Student: The target is bacterial single-stranded DNA-binding protein: MSYIVRTGNLASTPELRQGEHGPYTYARVIVSDRIRQEDGSYADGPAVAYDVAVSGNQATNLVDAAQMGGNIRVTFAGRYRVTEYRGEQGSRIQHEVNADEVAVSLRGQTVRVITPSTSETGD

The starting antibody Fv, with heavy (HC) and light (LC) chains each numbered sequentially, is: VH: QVQLVQSGAEVKKPGSSVKVSCKASGYTFTNYSINWVRQAPGQGLEYLGIIYPLVIYTNYNEKFKGRVTITADKSTSTAYMELSSLRSEDTAVYYCARSSGDSPGADRLLDVWGQGTMVTVSS VL: DVVMTQSPLSLPVTLGQPASISCRSSQSVEGWFGFTLLYWFQQRPGQSPRRLIYQVSNRDSGVPDRFSGSGSGTDFTLKISRVEAEDVGVYYCMQGYIEPYTFGQGTKLEIK

The two are predicted to dock like this:
């Protein structure tokens, strides 16, 4: 099991779901690497989709951030699984990450940090 | 009342192209993906591909790569599927269906379908 | 691609009797957190497909409780406890784990 850190944009607003062990979501993150060209400039490489499993508090906060910000850029870090599915029409690569950490990227977006009281200590 | 309404039936000659529309209502268009599925007369269901309207990310079934193009217009909440170089075996009913923006879309995968668009390819 | 194999392909049933449709996947369709991404659709004559069951056994809203899904690993079953006239149509299983999503061949249910 590899560990990976990548940054990209949410394909869409993920949904918060409830499981036996608390809230979770699967977020599809679209990652494009910057590819250096012969003239020294950079271009976007092919888009690669990562299916990022997020659980607990981070799932709630990710969904909330996506709902407020729309097309947001995030960094995820976690255990990485690459699965190849071979068929008559060729092979398919599926990129899956079980995230330990998901963060809103500061590249090209401004964030406001709110430190919510999860203990409900009262206002 | 979540609803997907497709454009009307079309009759096409071999070698031409067809573009089918799918207008969404009753939900936030950019929060969900739009998927395309076809069914030849008397045959089963065959998946064509998907679009995420928020970021305009597409993924196509390799069988149709090079002939299918899926697009979306966020301002009209409408997705489009265009199939080029039509052959008689492309005669089918073409459906759009939505899934949630997360992947895998779990409890909202292909949960609402359009009424279908018959495309007939004949000389 | 993941191959989904249904049996039987034709299923004549006496009104009021049970029906059972089998679906087998060529490989596991289980995602993270242990959820199996296996779905059942019904297509009545002249209509669009309608989702009945998601994630093996969960009925969609408005689906009668005579429909039930079960299974594990690569073997799955859709059961109708008492077939009614409105149940006539074609039933498809589908895996939703690996794109492209793939359907079984369909099972045509008819009243005999």
């Amino acid at each position: 099991m590899s560990y990976i850190v990548r940054t990209g944009n949410l394909a869409s607003t993920p949904e918060l779901r409830q499981g036996e062990h608390g809230p979770y979501t699967y977020a599809r993150v679209i990652v494009s690497d910057r590819i250096r060209q012969e003239d020294g400039s950079y271009a976007d490489g092919p888009a690669v989709a990562y299916d990022v499993a997020v659980s607990g508090n981070q799932a709630t906060n990710l969904v909330d951030a996506a709902q407020m910000g729309g097309n947001i850029r995030v960094t995820f870090a976690g255990r990485y699984r690459v699965t190849e599915y071979r068929g008559e029409q060729g092979s398919r690569i599926q990129h899956e990450v079980n995230a330990d950490e998901v963060a809103v990227s500061l590249r090209g977006q401004t964030v406001r940090v709110i430190t919510p009281s999860t203990s409900e200590t009262g206002d | 009342q979540v609803q997907l309404v497709q454009s009307g039936a079309e009759v096409k000659k071999p070698g031409s192209s067809v573009k089918v529309s799918c207008k969404a209502s009753g939900y936030t268009f950019t929060n969900y993906s739009i998927n395309w599925v076809r069914q030849a007369p008397g045959q089963g269901l065959e998946y064509l591909g998907i679009i995420y309207p928020l970021v305009i990310y597409t993924n196509y079934n390799e069988k149709f790569k090079g002939r299918v193009t899926i697009t979306a217009d966020k301002s009209t909440s409408t997705a489009y599927m265009e199939l080029s170089s039509l052959r008689s075996e492309d005669t089918a009913v073409y459906y759009c269906a939505r899934s949630s923006g997360d992947s895998p879309g779990a409890d909202r995968l292909l949960d609402v379908w359009g009424q279908g668009t018959m495309v007939t390819v004949s000389s | 691609d993941v191959v989904m194999t249904q049996s039987p392909l034709s299923l004549p049933v006496t009104l009021g009797q049970p029906a059972s449709i089998s679906c087998r996947s060529s490989q596991s369709v289980e995602g993270w957190f242990g959820f199996t991404l296996l779905y059942w659709f019904q297509q009545r004559p002249g209509q669009s497909p309608r989702r009945l069951i998601y994630q093996v056994s969960n009925r969609d809203s408005g689906v009668p409780d005579r429909f039930s899904g079960s299974g594990s690993g690569t073997d799955f079953t859709l059961k109708i406890s008492r077939v009614e006239a409105e149940d006539v149509g074609v039933y498809y299983c589908m895996q939703g784990y690996i794109e492209p999503y793939t359907f079984g061949q369909g099972t045509k249910l008819e009243i005999k």

Tutor: All structures and outcomes here are computed predictions, untested by experiment.

Student: The first variant has methionine in place of HC Tyr52, tyrosine in place of HC Pro104 and tryptophan in place of HC Arg108. On the target, Tyr52 touches Ala11 and hydrogen-bonds to Arg28, Pro104 meets Tyr26, and Arg108 salt-bridges Glu15. Does it attach better?

Tutor: No, it is predicted to attach far less well. No reliable pose emerges, so contacts cannot explain why.

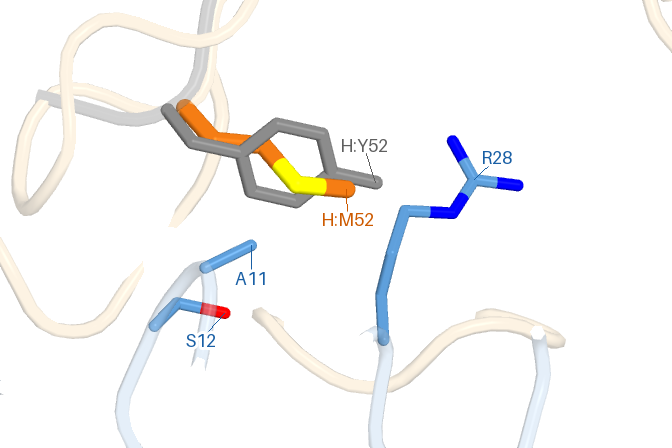
Methionine in place of HC Tyr52, with the old side chain gray, the new orange, and target Ala11, Ser12 and Arg28 blue. Dashes in these pictures mark polar contacts in a single prediction; the text goes by what most predictions agree on, which may be fewer bonds.

Student: HC Asp102 touches target Pro14 and pairs with Arg17, but lies near the similarly charged Glu15. Which way does affinity move with isoleucine there and valine in place of HC Tyr52?

Tutor: Sharply downward in the prediction, again without a dependable pose. Both variants so far remove Tyr52, suggesting its ring matters, though neither isolates it.

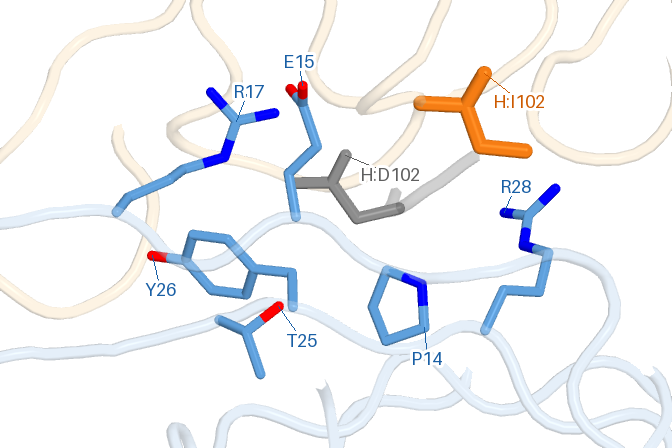
Isoleucine in place of HC Asp102, overlaid on the earlier pose near target Glu15 and Arg17.

Student: With asparagine in place of HC Asp102 and methionine in place of HC Pro104, does the binder hold on as well?

Tutor: Yes, and the model has it holding better, making this the running best. Asn102 gives up the salt bridge but hydrogen-bonds to target Glu15's backbone, while Met104 reaches target Glu96 as well as Tyr26. Less repulsion and more packing may both help.

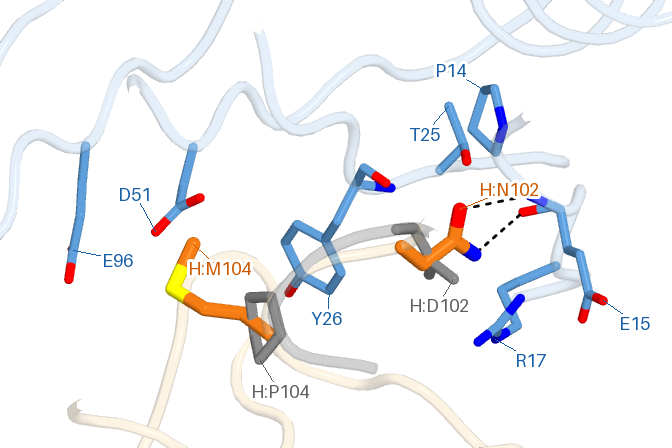
Asparagine at HC 102 and methionine at HC 104, with target Glu15, Tyr26 and Glu96.

Student: Next come leucine in place of that HC Met104 and arginine in place of HC Ser100, which rests against target Glu15. Is binding up, down or flat?

Tutor: Up, as computed, and both changes carry forward. Arg100 hydrogen-bonds to the backbone of target Thr13 and Pro14. Leu104 adds target Asp51, Val52 and Ala53, so its branched tip probably fits that strand better.

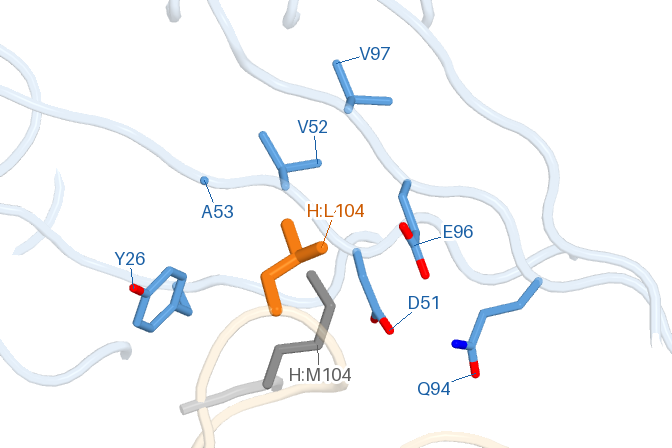
Leucine in place of HC Met104, among target Tyr26, Asp51, Val52 and Ala53.

Student: HC Asn102 now touches target Tyr26 and Asp51 and bonds to Ala27's backbone. Suppose threonine takes its place, with tyrosine in place of HC Arg108, the partner of target Glu15. What happens?

Tutor: Binding is expected to weaken greatly. Thr102 still nestles against target Tyr26, Ala27, Arg28 and Asp51. Tyr108 touches Glu15 without a positive charge, so the lost salt bridge is the likelier cause.

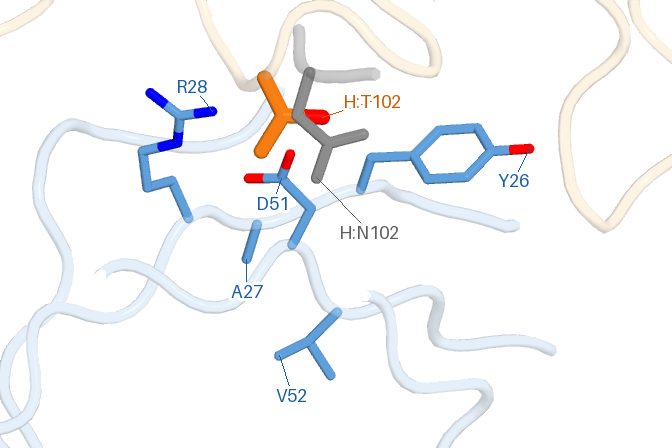
Threonine in place of HC Asn102, beside target Tyr26, Ala27, Arg28 and Asp51.

Student: LC Gly31 grazes target Arg81, while LC Trp32 spans target Met1, Arg79 to Arg81 and Glu96 to Asn98. Do aspartate in place of Gly31 and tyrosine in place of Trp32 make binding less effective?

Tutor: Yes, far less effective in the model. Tyr32 misses target Arg79, Tyr80 and Val97, and Asp31 makes little contact. The smaller ring may cover too little.

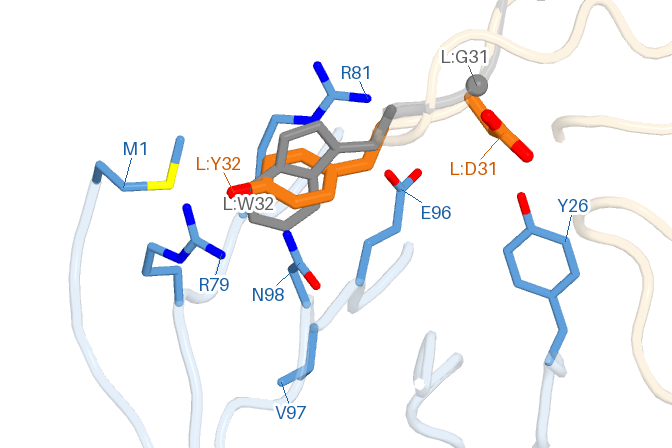
Aspartate at LC 31 and tyrosine at LC 32, near target Met1, Arg81 and Glu96.

Student: HC Gly105 only brushes target Tyr26. With proline there and phenylalanine in place of LC Trp32, does the binder attach better?

Tutor: No, predicted attachment is much poorer. Phe32 keeps most of tryptophan's neighbours and Pro105 meets target Arg17 and Tyr26, but HC Asn102 and Ser103 lose hydrogen bonds. Proline may distort their loop.

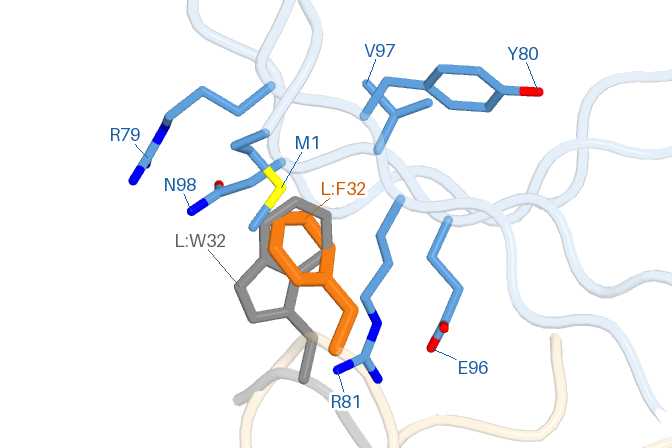
Phenylalanine in place of LC Trp32, with target Met1, Arg81, Glu96 and Asn98.

Student: HC Leu54 contacts target Ala11, Ser12, Gly70 and Asn71. Where does affinity go with isoleucine there and histidine in place of HC Arg100, which grips the target's backbone?

Tutor: Steeply downward, by prediction. Ile54 loses Ser12 and Gly70, while His100 trades the bond to target Pro14 for one to Glu15. Either change could be responsible.

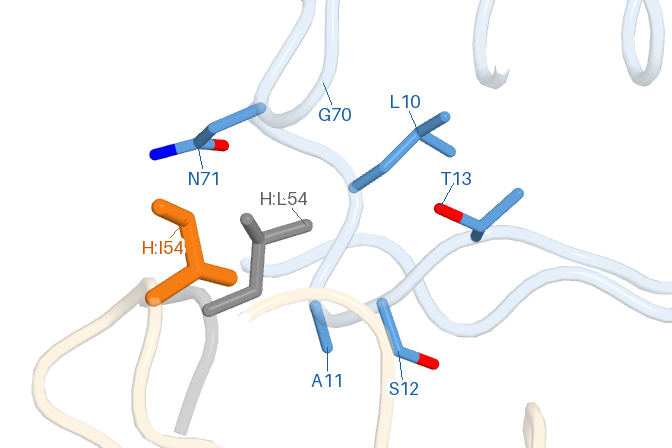
Isoleucine in place of HC Leu54, near target Ala11, Ser12, Gly70 and Asn71.

Student: LC Gln27 lies against target Tyr85, and LC Tyr97 hydrogen-bonds to target Arg81, Thr83, Gln94 and Glu96. With tyrosine in place of Gln27 and lysine in place of Tyr97, does it still hold on?

Tutor: Yes, about as well in the model, so the running best stays. Tyr27 hardly reaches the target, but Lys97 forms a salt bridge with Glu96 that may offset the losses.

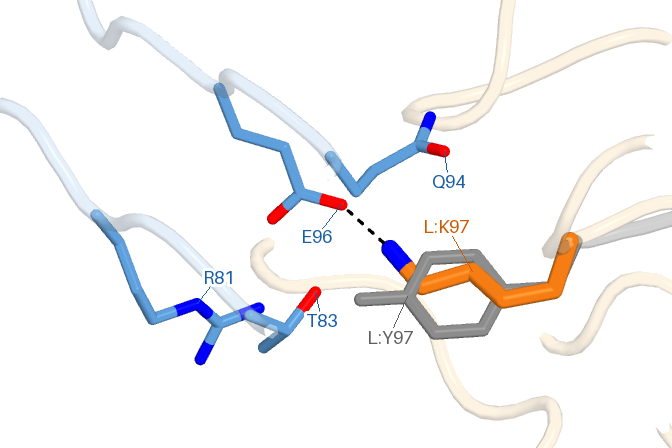
Lysine in place of LC Tyr97, with target Arg81, Thr83, Gln94 and Glu96.

Student: Take glutamine in place of the lightly engaged HC Gly105 and lysine in place of the broadly packed LC Trp32. Up, down or flat?

Tutor: Computed binding is far down. Gln105 gains hydrogen bonds to target Glu15, Arg17, Thr25 and Tyr26, but Lys32 merely skims target Arg81 and Glu96. Losing the ring probably outweighs those gains.

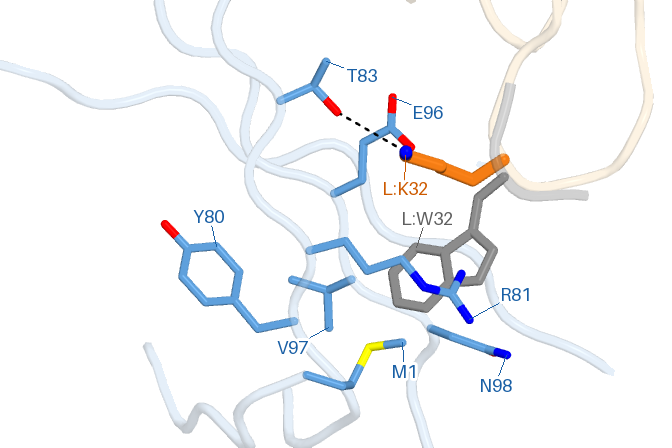
Lysine in place of LC Trp32, near target Met1, Arg81 and Glu96.

Student: Suppose there is valine in place of HC Gly105 and histidine in place of the hydrogen-bonding LC Tyr97. What happens to binding?

Tutor: It is predicted to weaken greatly. Val105 leans on target Tyr26, and His97 keeps only its backbone bond to target Gln94. Losing target Glu96, or glycine's flexibility, could explain it.

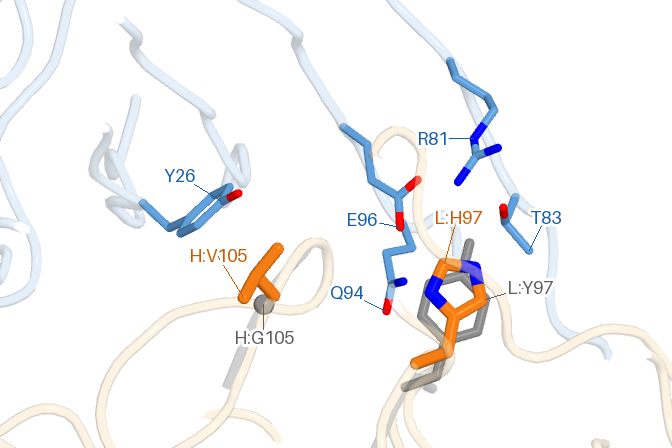
Histidine at LC 97 and valine at HC 105, with target Tyr26, Gln94 and Glu96.

Student: HC Tyr57 covers target Ile30, Ala47 and Ala49. Does histidine there, with isoleucine in place of HC Leu104 along target Asp51 to Ala53, make the binder less effective?

Tutor: Yes, modelled binding is much weaker. His57 retains only Ile30, and Ile104 loses Val52 and Ala53. Both changes seem to sacrifice hydrophobic contact.

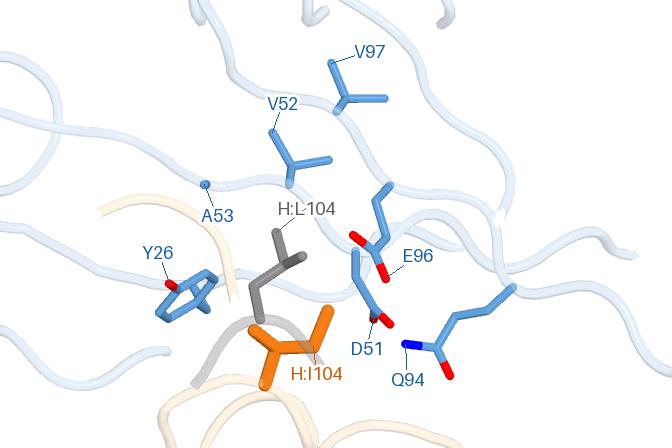
Isoleucine in place of HC Leu104, among target Tyr26, Asp51, Val52 and Ala53.

Student: Now take glycine in place of HC Ile56, which has no lasting contact, threonine in place of HC Asn102, bonded to target Ala27, and serine in place of LC Gly31, near target Arg81. Does it attach better?

Tutor: Yes, it is predicted to, and becomes the running best. Thr102 again fits against target Tyr26, Ala27, Arg28 and Asp51, now with HC Arg108 retained. That packing may help, but Gly56 and Ser31, though adding no contacts, could influence loop shape.

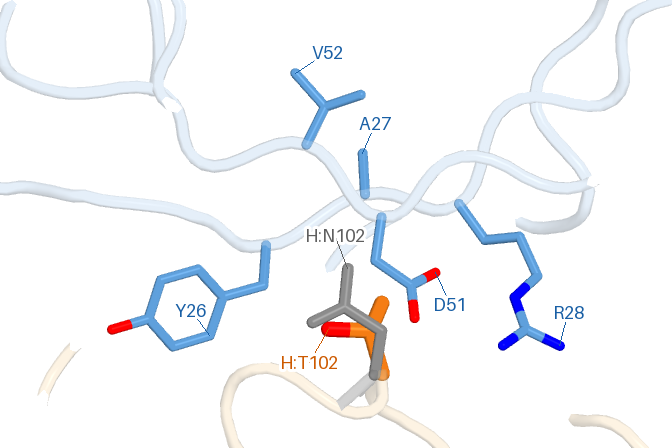
Threonine in place of HC Asn102, with target Tyr26, Ala27, Arg28 and Asp51.

Student: HC Leu54 and Val55 both touch target Ala11 and Asn71. Which way does affinity move with glutamate in place of Leu54, serine in place of Val55 and asparagine in place of the backbone-binding HC Arg100?

Tutor: Downward, in the prediction. Glu54 and Ser55 bond to the backbone of Asn71 and Ala11 respectively, but Asn100 appears too short to keep arginine's bonds.

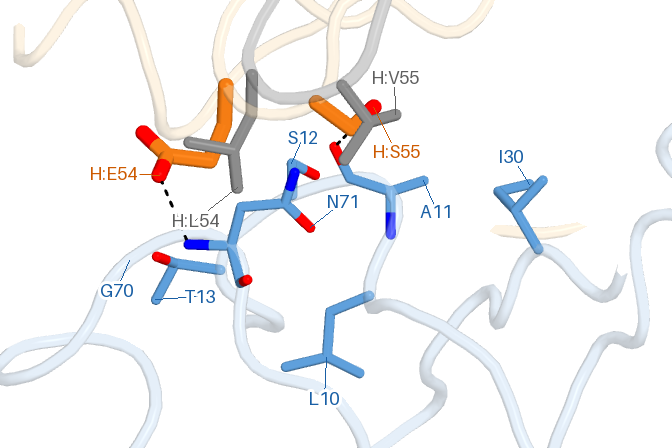
Glutamate at HC 54 and serine at HC 55, near target Ala11, Ser12 and Asn71.

Student: HC Asp107 salt-bridges target Arg17. With tryptophan there, serine in place of HC Arg100 and tyrosine in place of the closely packed HC Thr102, is binding up, down or flat?

Tutor: Far down, as modelled. Ser100 and Trp107 make no stable contact, and Tyr102 meets only target Pro14, perhaps being too bulky for threonine's site.

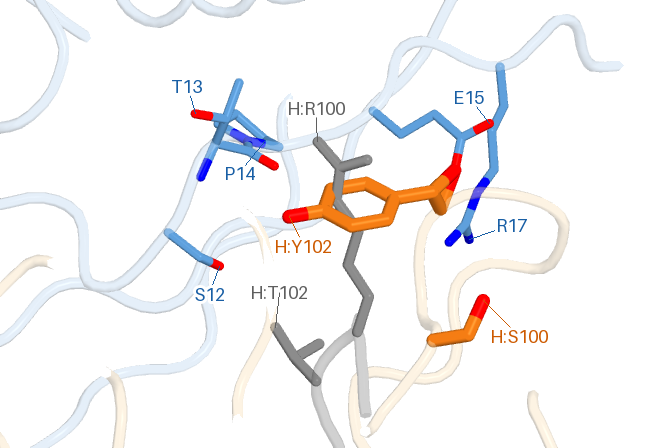
Tyrosine at HC 102 and serine at HC 100 near target Pro14 and Glu15, with the old binder overlaid on the new pose.

Student: HC Asn31 and Arg100 both hydrogen-bond to target Thr13. Do valine in place of Asn31 and serine in place of Arg100 make binding less effective?

Tutor: Yes, far less, by prediction. Val31 touches Thr13 without bonding, and Ser100 scarcely reaches target Glu15, probably leaving that target loop poorly anchored.

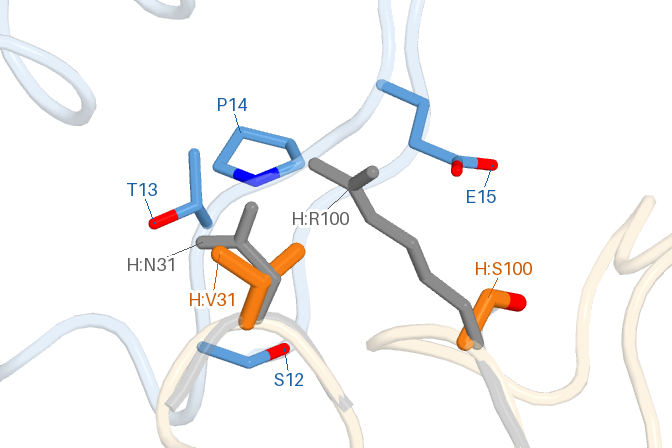
Serine at HC 100 and valine at HC 31, with target Thr13, Pro14 and Glu15.

Student: Which variant ranks highest overall?

Tutor: The one with HC Gly56, Arg100, Thr102 and Leu104 and LC Ser31, predicted to bind far better than the start: VH: QVQLVQSGAEVKKPGSSVKVSCKASGYTFTNYSINWVRQAPGQGLEYLGIIYPLVGYTNYNEKFKGRVTITADKSTSTAYMELSSLRSEDTAVYYCARSRGTSLGADRLLDVWGQGTMVTVSS VL: DVVMTQSPLSLPVTLGQPASISCRSSQSVESWFGFTLLYWFQQRPGQSPRRLIYQVSNRDSGVPDRFSGSGSGTDFTLKISRVEAEDVGVYYCMQGYIEPYTFGQGTKLEIK

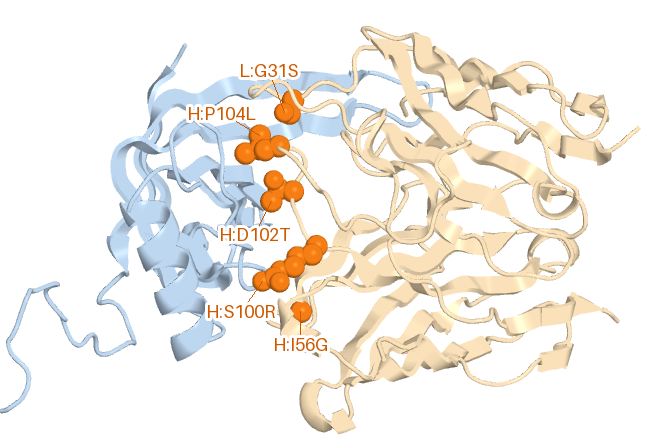
The final complex, with the target pale blue, the binder pale orange and side chains differing from the start as orange spheres.

Student: What does this target want from a binder?

Tutor: The predictions favor arginines at HC 100 and 108 around target Thr13 to Glu15, a small neutral residue at HC 102, and leucine at HC 104 against target Tyr26 and Asp51 to Ala53. They also favor keeping the large aromatics LC Trp32, HC Tyr52 and HC Tyr57, along with HC Asn31, Leu54, Gly105 and Asp107. LC 97 seems to need a partner for target Glu96, either tyrosine or lysine.

They argue against shrinking the rings at LC 32, HC 52 and HC 57, removing either arginine, putting acid or bulk at HC 102, or exchanging the two leucines for isoleucine. Because the changes always come in groups, each preference remains an inference.